The target is an archaeal MIP18 family-like domain-containing protein.

Target sequence: MEKKDEVVEVLRGVLDPHTGVSVYDMGLISEIVVTNDSVSLTFMPTSPFCPVGVELAKAIRDNVLGIAGVKACNVKVVGHIRADQINKELTA

Starting binder: SRRDARRIIRILRRAGSPEARRLARIFRRLFEEGDDAAYNELGFFDYDQIRRIFRGMSRRDARRLARLMAEVFEADNPREFERRLLQ

Here is the predicted structure of the unmutated complex.
Amino acid sequence: MEKKDEVVEVLRGVLDPHTGVSVYDMGLISEIVVTNDSVSLTFMPTSPFCPVGVELAKAIRDNVLGIAGVKACNVKVVGHIRADQINKELTA
Amino acid sequence: SRRDARRIIRILRRAGSPEARRLARIFRRLFEEGDDAAYNELGFFDYDQIRRIFRGMSRRDARRLARLMAEVFEADNPREFERRLLQ
């Protein structure tokens, strides 16, 4: 199984609490890039005002980091009113 | 500001659709009544719903609404926020 497929399977387990559907199946994840032991991806919530945006972004990052052999996960949030603050918090 | 929120409400009421009226009520609750619970209701307005509201108004009103929303919510990246709403 390719590492990218493992990332997708993990993301299918991260659910949007409003819909009960995974962030991946809702089409909220894009630009998945796997390089050596690092994963980068972009997350765009369905609403610019999503009140759980930071929590979902952290769940995405933490679940991807749980994959064997993954040492870094960069989640870039776009399309949220607080995107810069969320992205800053994710890199802390 | 309250002034920006009143301008937003006026634009939304002029658009007149049920979705625009519902969004106008949310802005009134947030900024004129101080009802922070309305913020959670705002999170249920997705990009498709917002863009439908924008299609129901003039291009000038849509651009002004997008800018006012960016200012009222103190968007971290106002230009990107406006661009995504106006798509």

None of these binders has been made or tested, so all structures and binding effects are computed predictions.

Trial 1 swaps binder Tyr47 to Asn, in helix 4. In the prediction, this appears highly detrimental to binding. Tyr47 lies against target Met44, Thr46, Ser47, Pro48 and Gly79, and hydrogen-bonds to the backbones of Thr46 and Gly79. With Asn, the binder cannot be placed reliably, probably because a small amide cannot cover the same surface. The starting design remains the running best.

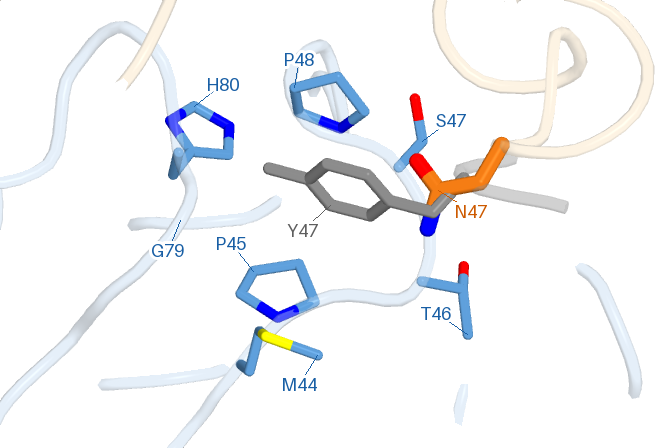
Binder Tyr47 (gray) to Asn (orange), with target residues in blue, including Met44, Thr46, Pro48 and Gly79. Only one of the repeated predictions is pictured each time, with dashes for its possible hydrogen bonds; some don't hold up in repeat predictions, and the text doesn't count them.

Trial 2 swaps binder Phe44 to Tyr, in helix 3. From what the model says, this likely has no effect on binding. Either ring rests on target His18, and binder Arg84 loses contact with target Gly79 at no evident cost. Phe44 stays.

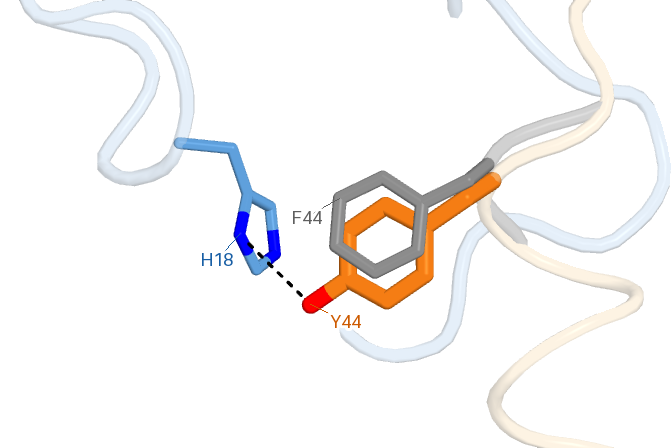
Binder Phe44 to Tyr, beside target His18.

Trial 3 swaps binder Phe45 to Thr, in a loop. Engineered into the running best, the mutation is predicted to preserve binding. Both residues hydrogen-bond to target Ser47 through their backbone, which suggests that the side chain matters little. The swap is not kept.

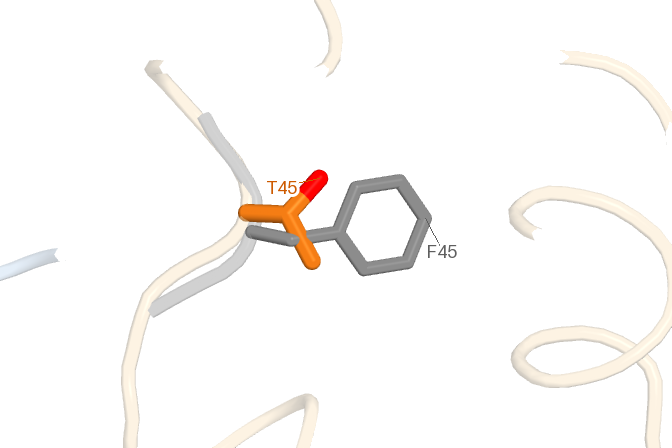
Binder Phe45 to Thr, with no target residue close enough to draw.

Trial 4 swaps binder Phe73 to Tyr, in helix 5. The variant's predicted grip on the target loosens sharply. Phe73 sits against target Phe49 and Ile81 while its backbone bonds to target Arg82, but the Tyr variant has no dependable bound arrangement. Burying a hydroxyl among nonpolar groups is costly, which may be the reason. Phe73 stays.

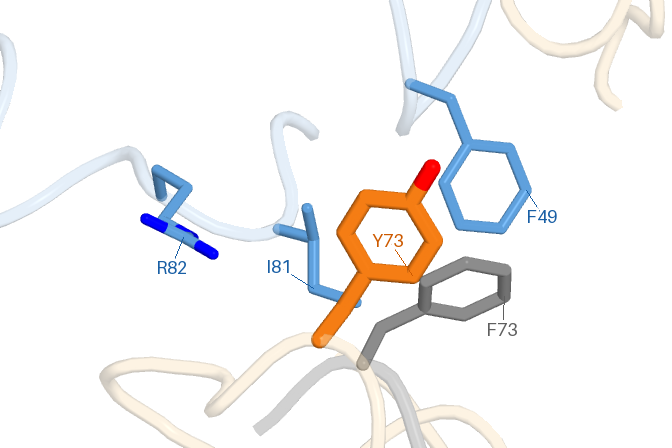
Binder Phe73 to Tyr, with target Phe49, Ile81 and Arg82.

Trial 5 swaps binder Phe73 to Val. As modelled, this appears inconsequential for binding. The smaller Val still touches target Ile81 and keeps the backbone bond, but no longer reaches target Phe49. The salt bridge from binder Asp76 to target Arg82 also disappears. An aromatic ring seems unnecessary here, though the running best is unchanged.

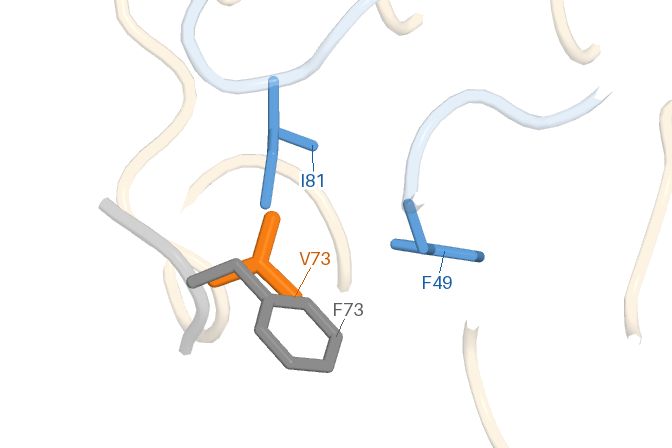
Binder Phe73 to Val, with target Phe49 and Ile81.

Trial 6 swaps binder Phe73 to Ile. According to the model, this likely leaves binding as it was. Ile reaches both target Phe49 and Ile81, apparently an adequate nonpolar substitute, although binder Met69 leaves Phe49 and the Asp76 salt bridge is again lost. The swap is set aside.

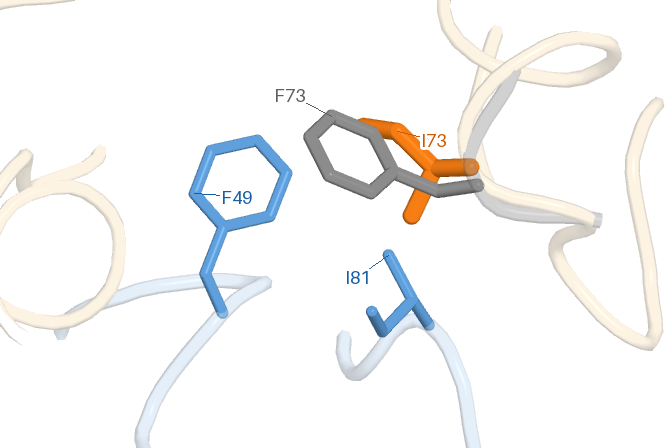
Binder Phe73 to Ile, with target Phe49 and Ile81.

Trial 7 swaps binder Asp76 to Glu, in a loop. Built into the running best, it is expected to loosen binding greatly. Asp76 hydrogen-bonds to the backbones of target Ile81, Asp84 and Gln85 and pairs with target Arg82, despite the nearby negative charge of Asp84. Glu yields no trustworthy complex and is rejected. Since the charge is unchanged, the extra methylene probably spoils the hydrogen-bond geometry.

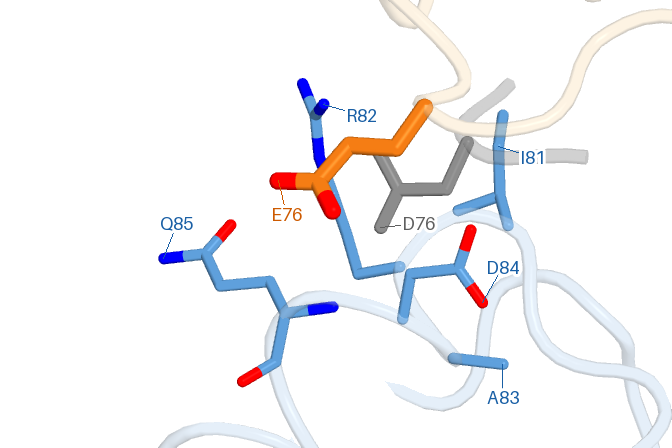
Binder Asp76 to Glu, with target Ile81 through Gln85.

Trial 8 swaps binder Tyr47 to His. The computed grip on the target loosens. Where Tyr spans the target loops around Thr46 and Gly79, the His variant's placement is uncertain. His does less harm than Asn, perhaps because its ring partly replaces the larger one of Tyr. Tyr47 stays.

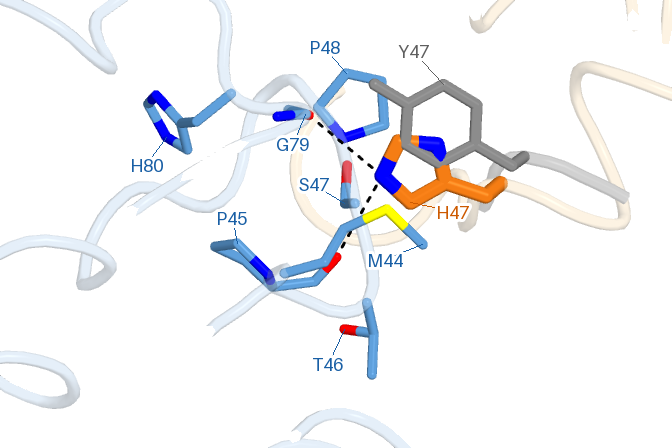
Binder Tyr47 to His, with target Met44 through Pro48, Gly79 and His80.

Trial 9 swaps binder Ala75 to Tyr, in a loop. This appears severely detrimental to predicted binding. The Ala methyl group nestles against target Ile81, whereas the Tyr variant finds no convincing fit. There may simply be no room for a ring. Ala75 stays.

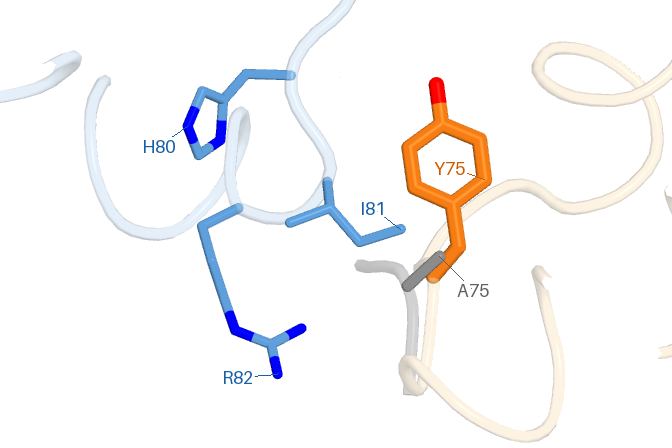
Binder Ala75 to Tyr, laid onto the earlier design's pose, with target His80, Ile81 and Arg82.

Trial 10 swaps binder Arg51 to His, in helix 4. From what the model says, this likely enhances binding. Neither residue touches the target consistently, so the contacts do not explain the gain. His51 enters the running best.

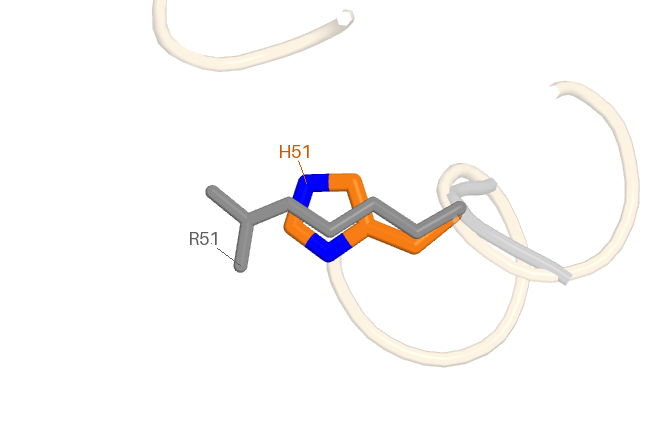
Binder Arg51 to His, with no target residue near enough to show.

Trial 11 swaps binder Glu19 to Asp, in helix 2. Introduced into the running best, it preserves modelled binding. The charge is retained, and neither side chain makes lasting contact with the target. Glu19 stays.

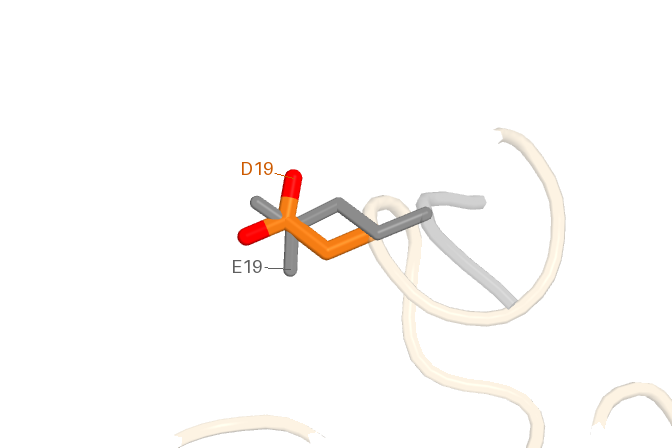
Binder Glu19 to Asp, with no target residue within drawing range.

Trial 12 swaps binder Ser17 to Thr, in a loop. The predicted grip neither tightens nor loosens. This position has no regular partner on the target, with or without the added methyl group. Ser17 stays.

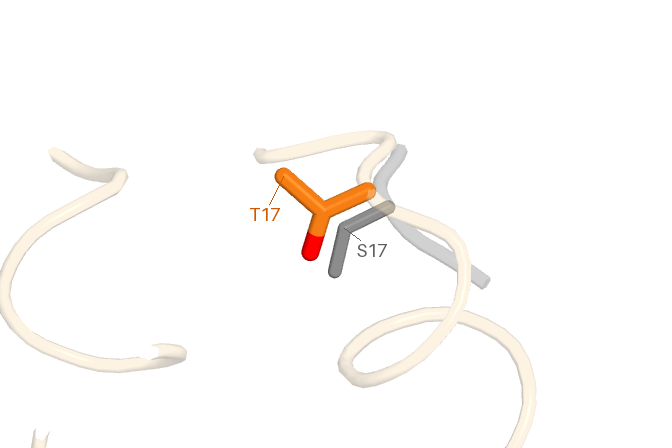
Binder Ser17 to Thr, with no target residue close enough to appear.

Trial 13 swaps binder Phe73 to Leu. In the computation, this appears beneficial to binding. In the current running best, the Phe ring touches only target Phe49. Leu engages both Phe49 and Ile81 and keeps the backbone bond to target Arg82. Binder Ala75 also regains Ile81, while binder Met69 and Phe81 lose target Phe49 and Pro48, respectively. Since Ile and Val gave no gain, albeit before His51 was present, the shape of Leu may matter as well as its nonpolar character. Leu73 is carried forward.

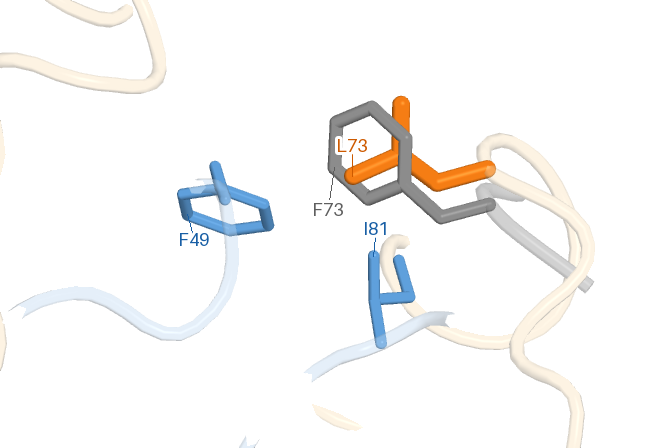
Binder Phe73 to Leu, with target Phe49 and Ile81.

Trial 14 combines binder Asp4 to Leu in helix 1, Asp46 to Asn in a loop, and Leu73 back to Phe. By the model's account, the set likely diminishes binding. Position 4 stays out of steady contact, and Asn46 only grazes target Thr46 and Ser47, where Asp sat against Thr46. Binder positions 73 and 75 lose target Ile81, and binder Ile50 loses target Phe49. New contacts from binder Gly43 to target Ser47 and binder Phe81 to target Pro48 do not seem to compensate. Trial 13 suggests that the reversal contributes, but the other swaps cannot be judged separately. None is kept.

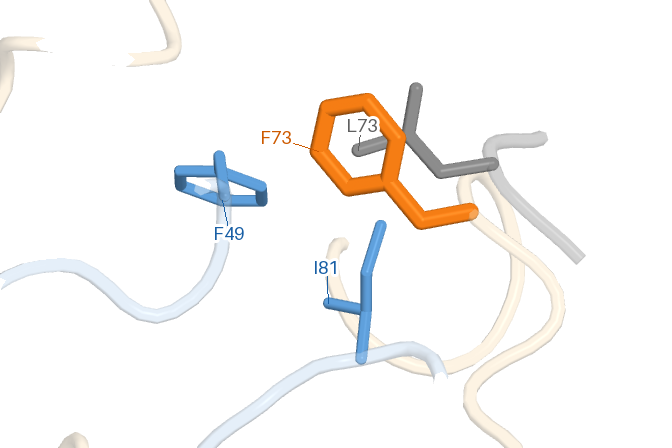
Binder Leu73 to Phe, with target Phe49 and Ile81.

Trial 15 swaps binder Leu42 to Val, in helix 3. Engineered into the running best, the mutation is predicted to loosen binding. Both residues touch target Phe49, so the contacts alone give no explanation. Val is shorter and less favorable in helices, and either property could matter. Leu42 stays.

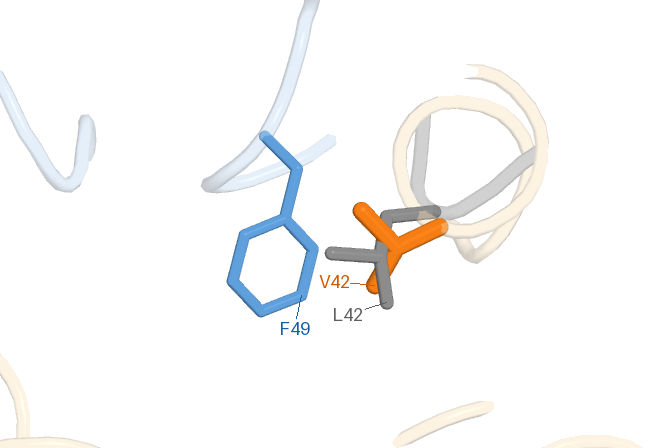
Binder Leu42 to Val, beside target Phe49.

Trial 16 swaps binder Glu32 to Leu, in helix 2. The variant's modelled grip is about the same. Neither residue holds a contact with the target, and a backbone hydrogen bond gained from binder Gly43 to target Ser47 brings no evident benefit. Glu32 stays.

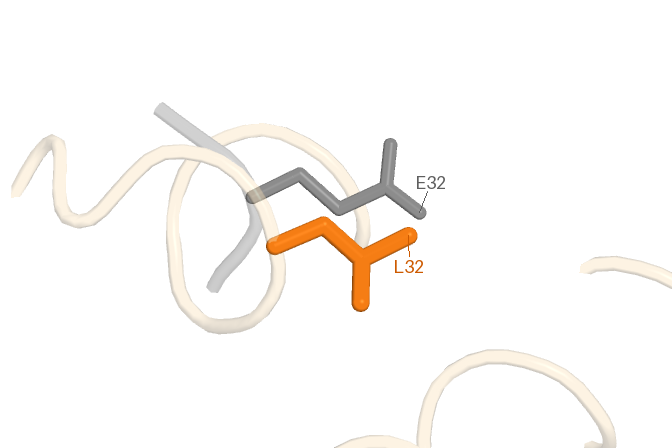
Binder Glu32 to Leu, with no target residue near enough to draw.

Trial 17 swaps binder Glu80 to Met, in helix 6. As computed, this appears detrimental to binding. Glu only brushes target Gly79, and Met makes no persistent contact. So small a difference hardly explains the loss, though this edge position may prefer a charged side chain. The swap is dropped.

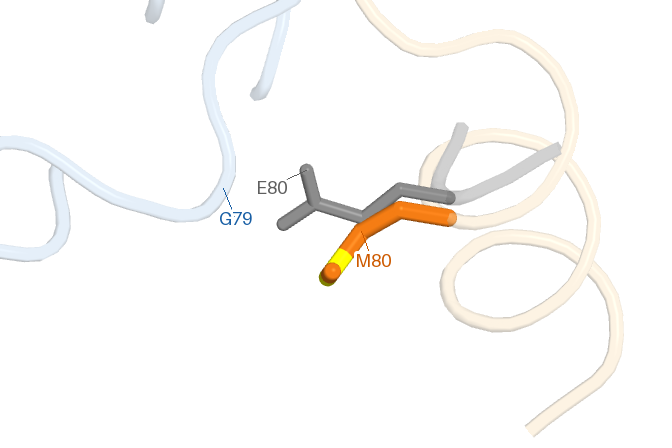
Binder Glu80 to Met, near target Gly79.

Trial 18 combines binder Tyr39 to Glu in helix 3, Ile50 to Leu in helix 4, and Glu80 to Asp. From what the model says, together they likely enhance binding. Position 39 has no stable target contact before or after, Leu50 covers target Pro48 and Phe49 as Ile did, and Asp80 skims target Gly79 as Glu did. The contacts do not reveal the source of the gain, and no single swap can take the credit. All three enter the running best.

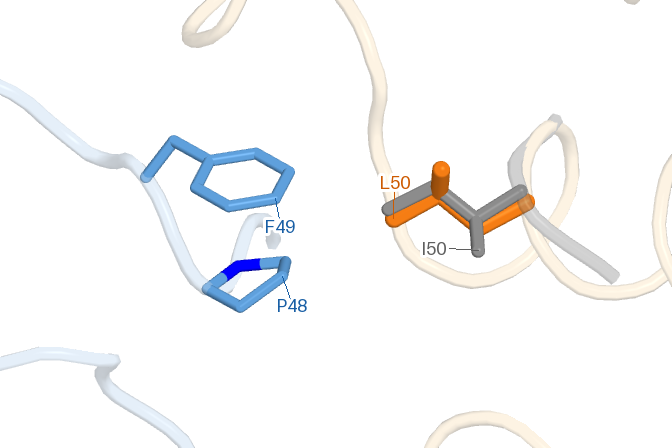
Binder Ile50 to Leu, with target Pro48 and Phe49.

Trial 19 combines binder Arg13 to Glu in helix 1, Asp48 to Arg in helix 4, and Glu74 to Gly in a loop. Added to the running best, they are expected to preserve binding. Binder positions 13 and 48 form no steady contacts, and Gly74 retains the bond to target Arg82, which needs only backbone. Binder Tyr47 no longer presses on target Gly79 and the Asp76 salt bridge is lost, with no clear net effect. These swaps are not kept.

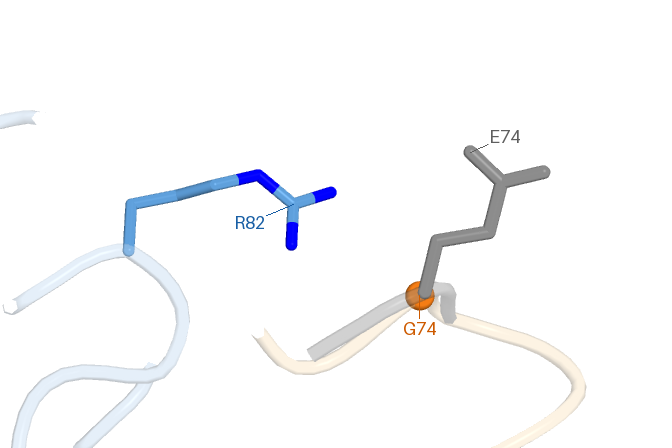
Binder Glu74 to Gly, beside target Arg82.

The overall best is the design from trial 18, carrying Tyr39 to Glu, Ile50 to Leu, Arg51 to His, Phe73 to Leu and Glu80 to Asp. It is predicted to bind far better than the start, and its interface is modelled with confidence.

Final binder: SRRDARRIIRILRRAGSPEARRLARIFRRLFEEGDDAAENELGFFDYDQLHRIFRGMSRRDARRLARLMAEVLEADNPRDFERRLLQ

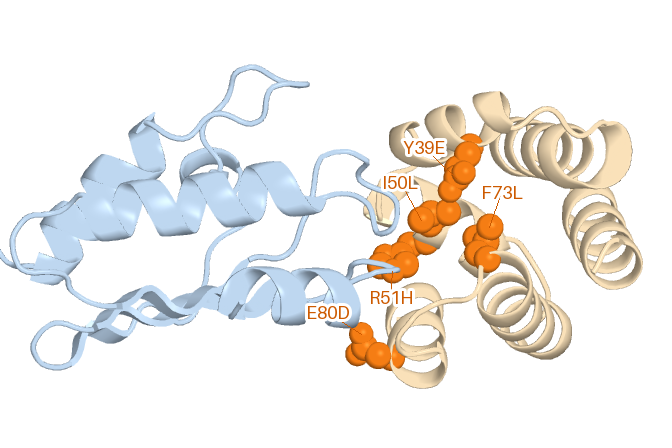
The whole final complex, with the target pale blue, the binder pale orange and side chains that differ from the start as orange spheres.

The predictions favor a binder that surrounds target Pro48, Phe49 and Ile81 with nonpolar side chains. Leu at binder positions 42, 50 and 73 does this alongside binder Phe81 and a small Ala75. Single swaps support Leu at 42 and 73, whereas Leu50 is supported only in combination, and binder Phe81 is never varied.

They also favor two closely fitted binder anchors: Tyr47, a large hydrogen-bonding ring against the target loops at Thr46 and Gly79, and Asp76, a short acid that meets the target backbone at Asp84 and Gln85. Its salt bridge to target Arg82 seems dispensable. Binder positions 45 and 74 bond through their backbones and look tolerant, while His51 helps for reasons the contacts do not show.

The binder changes to avoid, on these predictions, are a smaller polar residue at 47, a longer acid at 76, Tyr at 73 or 75, Val at 42 and Met at 80.